Fitting a minibinder to an archaeal HTH deoR-type protein

An exposed strand edge needs backbone hydrogen bonds, while a greasy helix bordered by charges needs nonpolar packing with suitable polar partners at its rim. A binder had to supply both at this site on the HTH deoR-type domain-containing protein from a Candidatus Bathyarchaeota archaeon.

Target sequence: MSAPKKIKVQLECGELKHTVEGDAEEAIREIVKFLSSVYPTYDVASKLIYTPDYTEILENVSEFVNFSPSGEAILLKQFSSTDAAIGAILLAADAAHKLGKRESNSLSVEELAKGLNKAEKTVRNTLSEMIKAGVVERVDKGTYRITAAGIRAINESVKALKASEGE

Starting minibinder, 77 residues: NNRLPSNSLLFFARVFKAAETARELLDAIAAGDPEARERIFRELMSILEELGNEAVELVLRQFGVKATIKEDGEEPN

All structures and outcomes here were computed rather than measured, with each variant judged by scoring the interface of its predicted complex.

In the starting model, three binder helices gathered around the target's Ile28, Val32 and Leu35, and a binder strand paired with the target's backbone from Lys6 to Glu12. Each round applied script-chosen mutations to the baseline, meaning the best binder so far.

Round 1 changed leucine 9 to tyrosine, leucine 26 to phenylalanine and phenylalanine 63 to threonine. Leu9 had no steady partner, Leu26 lay against target Leu35 and Ser36, and Phe63 met target Leu35 and Tyr39, also hydrogen bonding to the latter through its backbone. The variant was far inferior by the score and could not be placed reliably on the target. Lost aromatic packing or crowding by the new rings might have been responsible, but the three effects could not be separated.

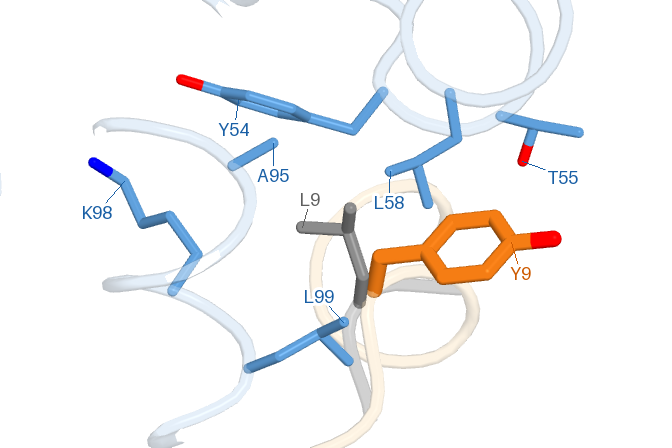
Leucine 9 to tyrosine, laid onto the earlier pose near target Tyr54, Leu58 and Leu99, with the old side chain gray, the new one orange and target residues blue. These views use one predicted model apiece and draw its polar contacts as dashes; the text follows the consensus of the predictions, so the two can differ.

Round 2 combined asparagine 7 to glycine, lysine 66 to glutamate and lysine 70 to valine. Asn7 had no regular contact, while Lys66 and Lys70 paired with the backbones of target Glu12 and Lys8. The calculation disfavored this set. Both pairings survived, and binder Asp27 gained a hydrogen bond to target Tyr39, but the binder lost backbone bonds to target Tyr39 and Lys6. Placing a glutamate beside target Glu12 may also have introduced repulsion.

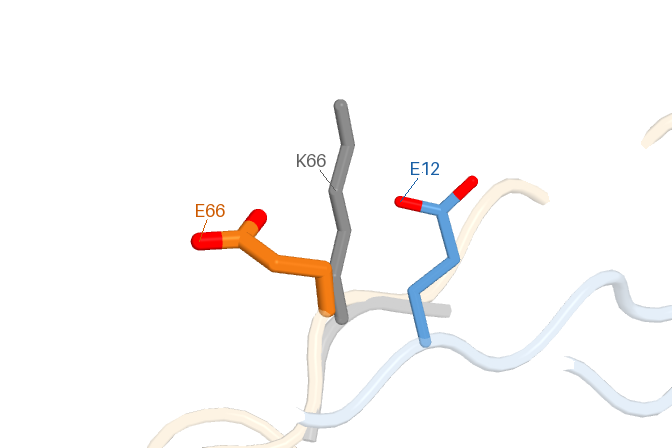
Lysine 66 to glutamate beside target Glu12, with the old binder laid onto the new pose.

Round 3 tested phenylalanine 63 to aspartate alone, replacing the ring that rested on target Leu35 and Tyr39. This was predicted to be severely damaging, and no trustworthy complex emerged. A carboxylate is costly to strip of water, so it probably made a poor substitute on this nonpolar surface.

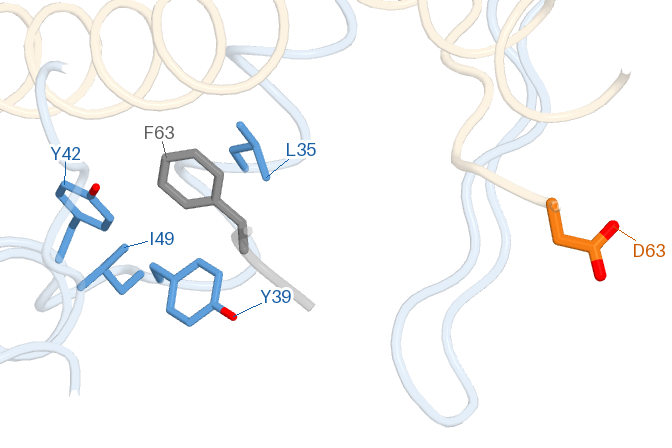
Phenylalanine 63 to aspartate, laid onto the earlier pose near target Leu35 and Tyr39.

Round 4 changed leucine 9 to valine, at a first-helix position with no lasting target contact. The result was a better predicted binder and became the baseline. Val9 nestled among target Asp83, Met130, Val135 and Ile154, while binder Asn7 and the backbone of Leu10 gained hydrogen bonds to target Ser80 and Asp83, respectively. The shorter side chain apparently let this end of the binder settle onto an additional surface.

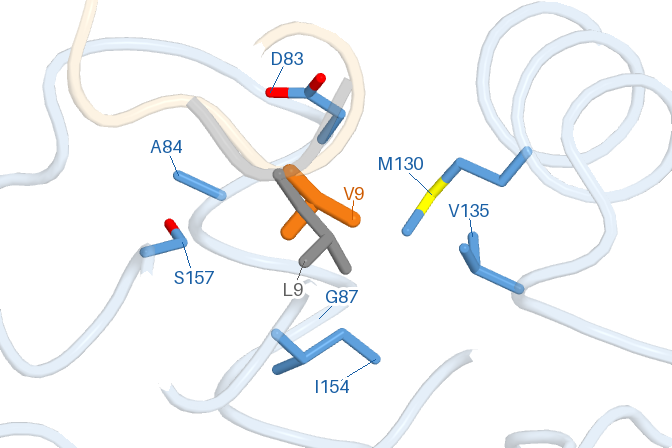
Leucine 9 to valine among target Asp83, Met130, Val135 and Ile154, with the old binder laid onto the new pose.

Round 5 brought leucine 10 to asparagine, leucine 26 to methionine and aspartate 72 to tyrosine. Leu10 had touched target Asp83, Glu129 and Met130, Leu26 target Leu35 and Ser36, and Asp72 target Lys6. By the score, the combination was inferior to the Val9 baseline. Asn10 only grazed the surface, Met26 reached target Leu35, Tyr39 and Val44, and Tyr72 added contact with target Lys8. Binder Val9 also parted from target Met130, so looser packing of the first helix was a plausible cause.

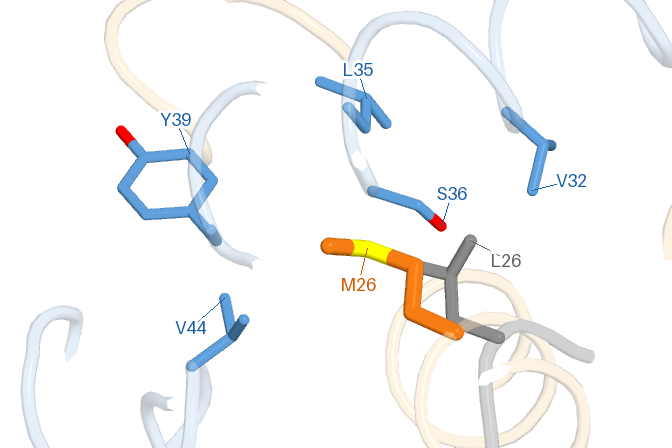
Leucine 26 to methionine near target Leu35, Ser36, Tyr39 and Val44.

In round 6 the mutations were asparagine 7 to histidine, valine 56 to leucine and threonine 68 to serine. Asn7 had hydrogen bonded to target Ser80 and Ser157, Val56 had touched target Ile28, and Thr68 had paired with target Gln10. The set was predicted to be tolerated, without gain, and was not kept. His7 gave up the bond to target Ser80, but the other contacts at these positions persisted, which probably explained the even result.

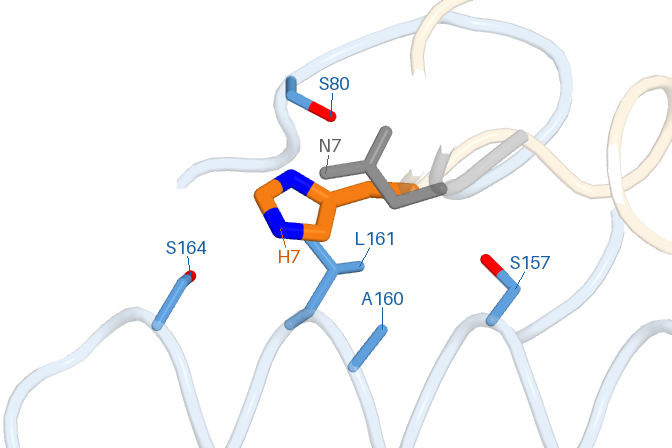
Asparagine 7 to histidine near target Ser80, Ser157, Ala160 and Leu161.

Round 7 changed phenylalanine 12 to isoleucine, alanine 67 to leucine and glutamate 71 to alanine. Phe12 had lain along target Ala153, Glu156, Ser157 and Ala160, Ala67 had brushed the target strand, and Glu71 had formed a salt bridge with target Lys5. The calculation strongly disfavored the variant. In a shifted pose, Ile12 met target Phe67, Ala95, Ala96 and Leu99, Leu67 touched target Leu11, and Ala71 had no steady partner. Losing the salt bridge and the hydrogen bonds made by binder Asn7 and Leu10 may have outweighed the new packing.

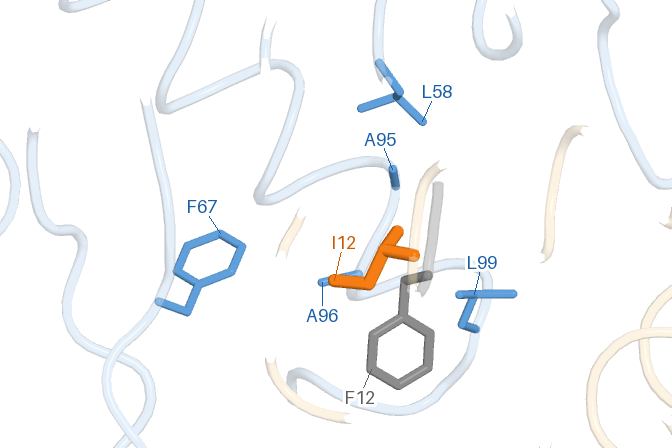
Phenylalanine 12 to isoleucine near target Phe67, Ala95, Ala96 and Leu99, with the old binder laid onto the new pose.

Round 8 combined leucine 10 to arginine, phenylalanine 16 to tyrosine and leucine 48 to phenylalanine. Leu10 had sat against target Asp83, Glu129 and Met130, Phe16 against target Arg152, Ala153 and Glu156, and Leu48 against target Ile28. This variant was superior by the score, and all three mutations joined Val9 in the baseline.

The pose changed, placing the early part of the first helix on a different patch. Arg10 touched target Ser62, while Tyr16 lay among target Tyr54, Leu58, Ala95 and Leu99 and hydrogen bonded to the backbone of that alanine. Phe48 stayed on target Ile28. Earlier bonds from binder Asn7 gave way to new ones from Ser6 and Asn7 to target Lys101 and Phe67. Tyrosine plausibly suited a nonpolar patch with a backbone group available to its hydroxyl, although no mutation could be credited alone.

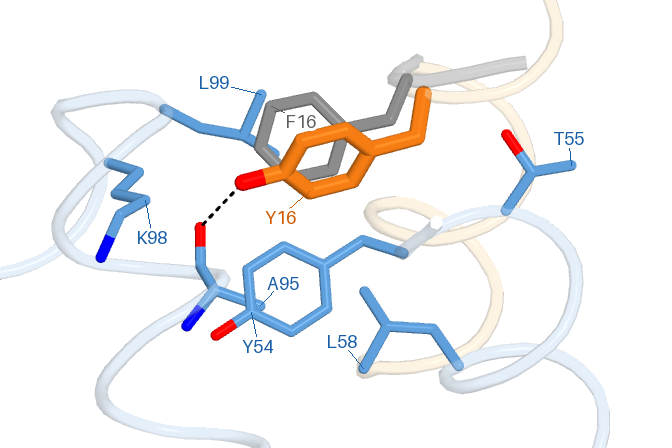
Phenylalanine 16 to tyrosine among target Tyr54, Leu58, Ala95 and Leu99, with the old binder laid onto the new pose.

Round 9 tried arginine 10 to lysine, leucine 25 to phenylalanine and leucine 44 to threonine. Arg10 had contacted target Ser62, and Leu25 had rested on target Val32, which Leu44 only skimmed. A much poorer predicted binder resulted. Lys10 formed a salt bridge with target Glu129 as the first helix returned toward its previous patch, Phe25 had no stable contact, and Thr44 touched target Ile28. The new salt bridge seemingly could not repay the lost packing at position 25 and the lost hydrogen bonds to target Lys101 and Phe67.

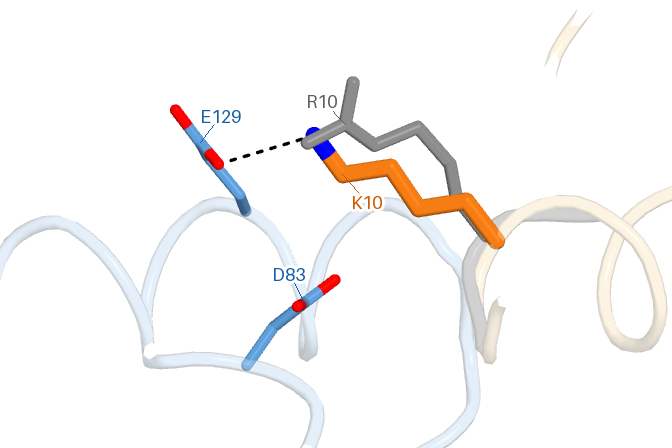
Arginine 10 to lysine near target Asp83 and Glu129, with the old binder laid onto the new pose.

Round 10 changed alanine 13 to glycine, removing a methyl group that touched target Leu58 and Glu59. The calculation had no clear preference, and alanine stayed. Gly13 made only glancing contact, but binder Val9 now reached target Leu58, so small adjustments nearby may have compensated.

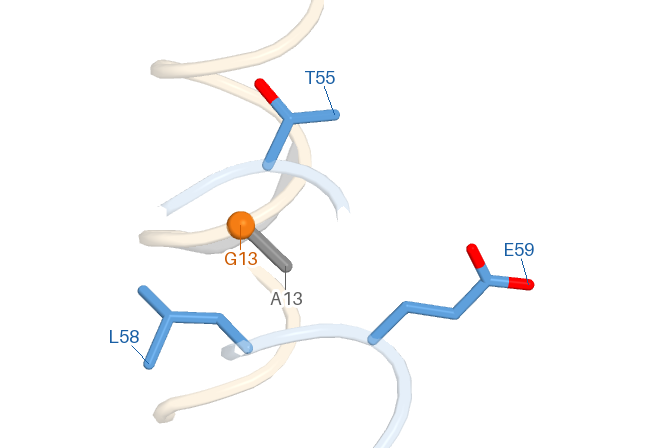
Alanine 13 to glycine beside target Thr55, Leu58 and Glu59.

Round 11 introduced glutamine 62 to valine, phenylalanine 63 to glutamate and isoleucine 69 to serine. Gln62 had bonded to the backbone of target Lys98 and touched target Leu99, Phe63 had covered target Leu35 and Tyr39, and Ile69 had met target Val9. The predicted damage was large, and the binder's placement became uncertain. As in rounds 1 and 3, a polar residue had replaced Phe63, making that mutation the leading suspect, though the others could have contributed.

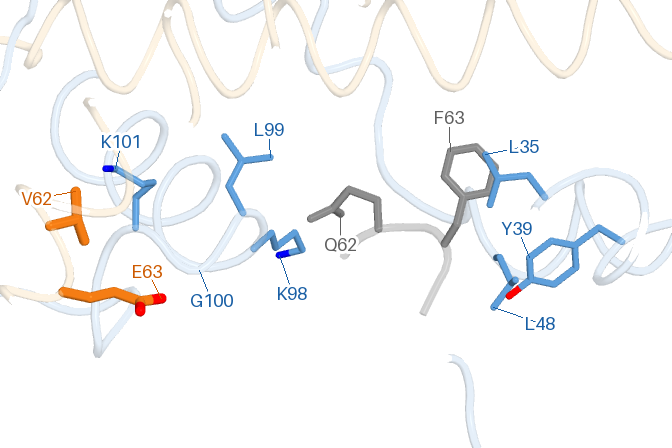
Phenylalanine 63 to glutamate and glutamine 62 to valine, laid onto the earlier pose near target Leu35, Tyr39, Lys98 and Leu99.

Round 12 changed tyrosine 16 to phenylalanine, phenylalanine 41 to tyrosine and threonine 68 to glutamate. Tyr16 had hydrogen bonded to target Ala95 and, through its backbone, to target Thr55. Phe41 had leaned on target Glu25, Ile28 and Arg29, and Thr68 had paired with target Gln10. The score placed this variant far below the baseline. Phe16 kept its nonpolar neighbors but lost both hydrogen bonds, Tyr41 bonded to the backbone of target Glu25, and Glu68 preserved the strand pairing. This fitted a useful role for the Tyr16 hydroxyl, without excluding costs at the other two positions.

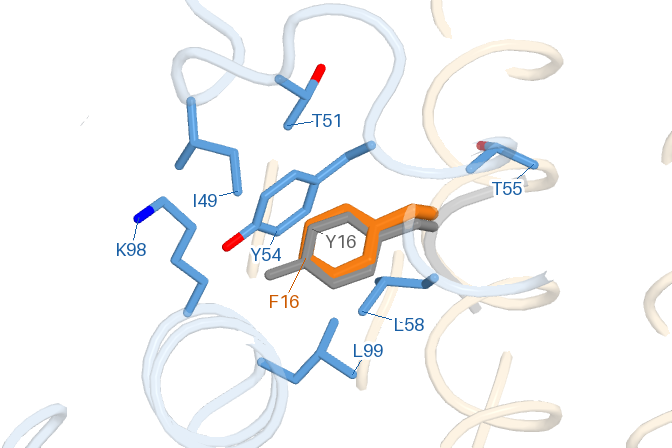
Tyrosine 16 to phenylalanine near target Tyr54, Thr55, Leu58 and Leu99.

Round 13 tested methionine 45 to tyrosine, where the methionine lay across target Glu25 and Ile28. The variant was about equal by the score and was not adopted. Tyr45 retained both contacts and added target Ala24, suggesting room for a ring but little reward for it.

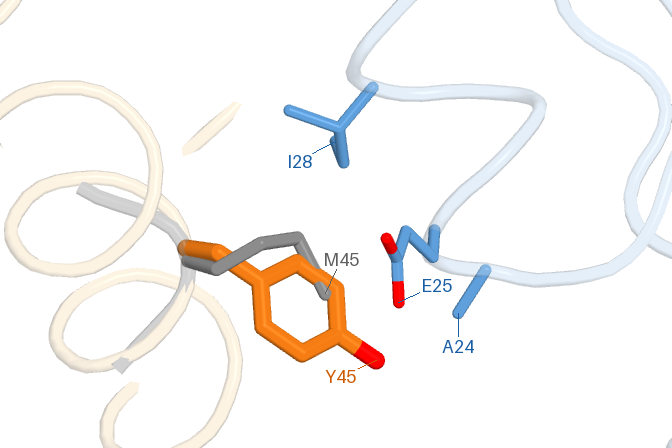
Methionine 45 to tyrosine beside target Ala24, Glu25 and Ile28.

Round 14 changed glutamine 62 to leucine, replacing an amide that bonded to the backbone of target Lys98 and touched target Leu99. It was neither favored nor disfavored by the calculation, so the baseline stood. Leu62 rested against target Tyr50 and Leu99, while binder Asn7 lost its bonds to the target backbone. Added nonpolar contact may have balanced the missing hydrogen bonds.

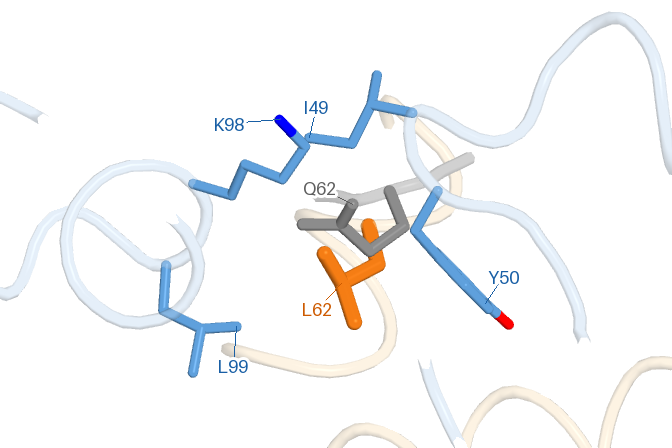
Glutamine 62 to leucine near target Tyr50, Lys98 and Leu99.

Round 15 combined phenylalanine 41 to tyrosine, arginine 42 to tyrosine and methionine 45 to lysine. Phe41 and Met45 had both touched target Glu25 and Ile28, and Arg42 had formed a salt bridge with that glutamate despite lying near target Arg29. The variant was a poorer predicted binder. Tyr41 and Lys45 still reached target Ile28, but binder Phe48 and Val56 no longer did. Tyr42 found no steady partner, and the salt bridge from binder Glu38 to target Arg29 also disappeared. Weaker charge pairing and looser packing probably both mattered.

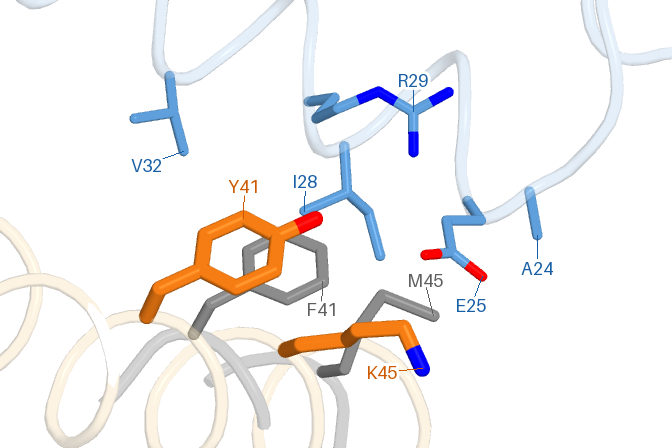
Phenylalanine 41 to tyrosine and methionine 45 to lysine near target Glu25, Ile28, Arg29 and Val32.

The best design overall came from round 8, carrying leucine 9 to valine, leucine 10 to arginine, phenylalanine 16 to tyrosine and leucine 48 to phenylalanine. It was a far better predicted binder than the start, with a confidently modelled interface.

Final sequence: NNRLPSNSVRFFARVYKAAETARELLDAIAAGDPEARERIFRELMSIFEELGNEAVELVLRQFGVKATIKEDGEEPN

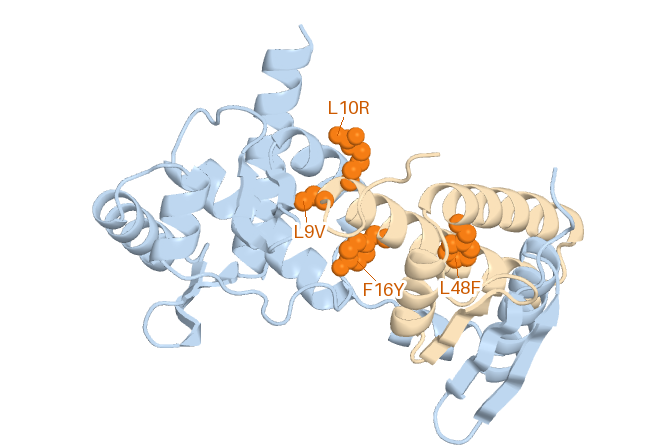
The whole final complex, with the target pale blue, the binder pale orange and side chains that differ from the start as orange spheres.

The predictions favored a binder that covered the target helix from Ile28 to Tyr39 with nonpolar side chains, supplied by Leu25, Leu26, Phe41, Met45, Phe48, Val56, Leu60 and Phe63. At the rim, binder Glu38, Arg42 and Glu71 offered opposite charges to target Arg29, Glu25 and Lys5, while binder positions 66, 68, 70 and 72 paired with the target backbone. On the first helix, the calculation preferred compact valine to leucine at position 9, and the best model placed Phe12 and a hydrogen-bonding Tyr16 against the patch around target Leu99.

Binder positions 13, 45 and 62 accepted glycine, tyrosine and leucine, respectively, without predicted gain. The clearest thing to avoid was a charged or small polar replacement for Phe63. With less certainty, because the mutations came in groups, the predictions also favored keeping the Tyr16 hydroxyl and the salt bridges, leaving position 41 as phenylalanine, and avoiding glutamate at strand positions 66 and 68.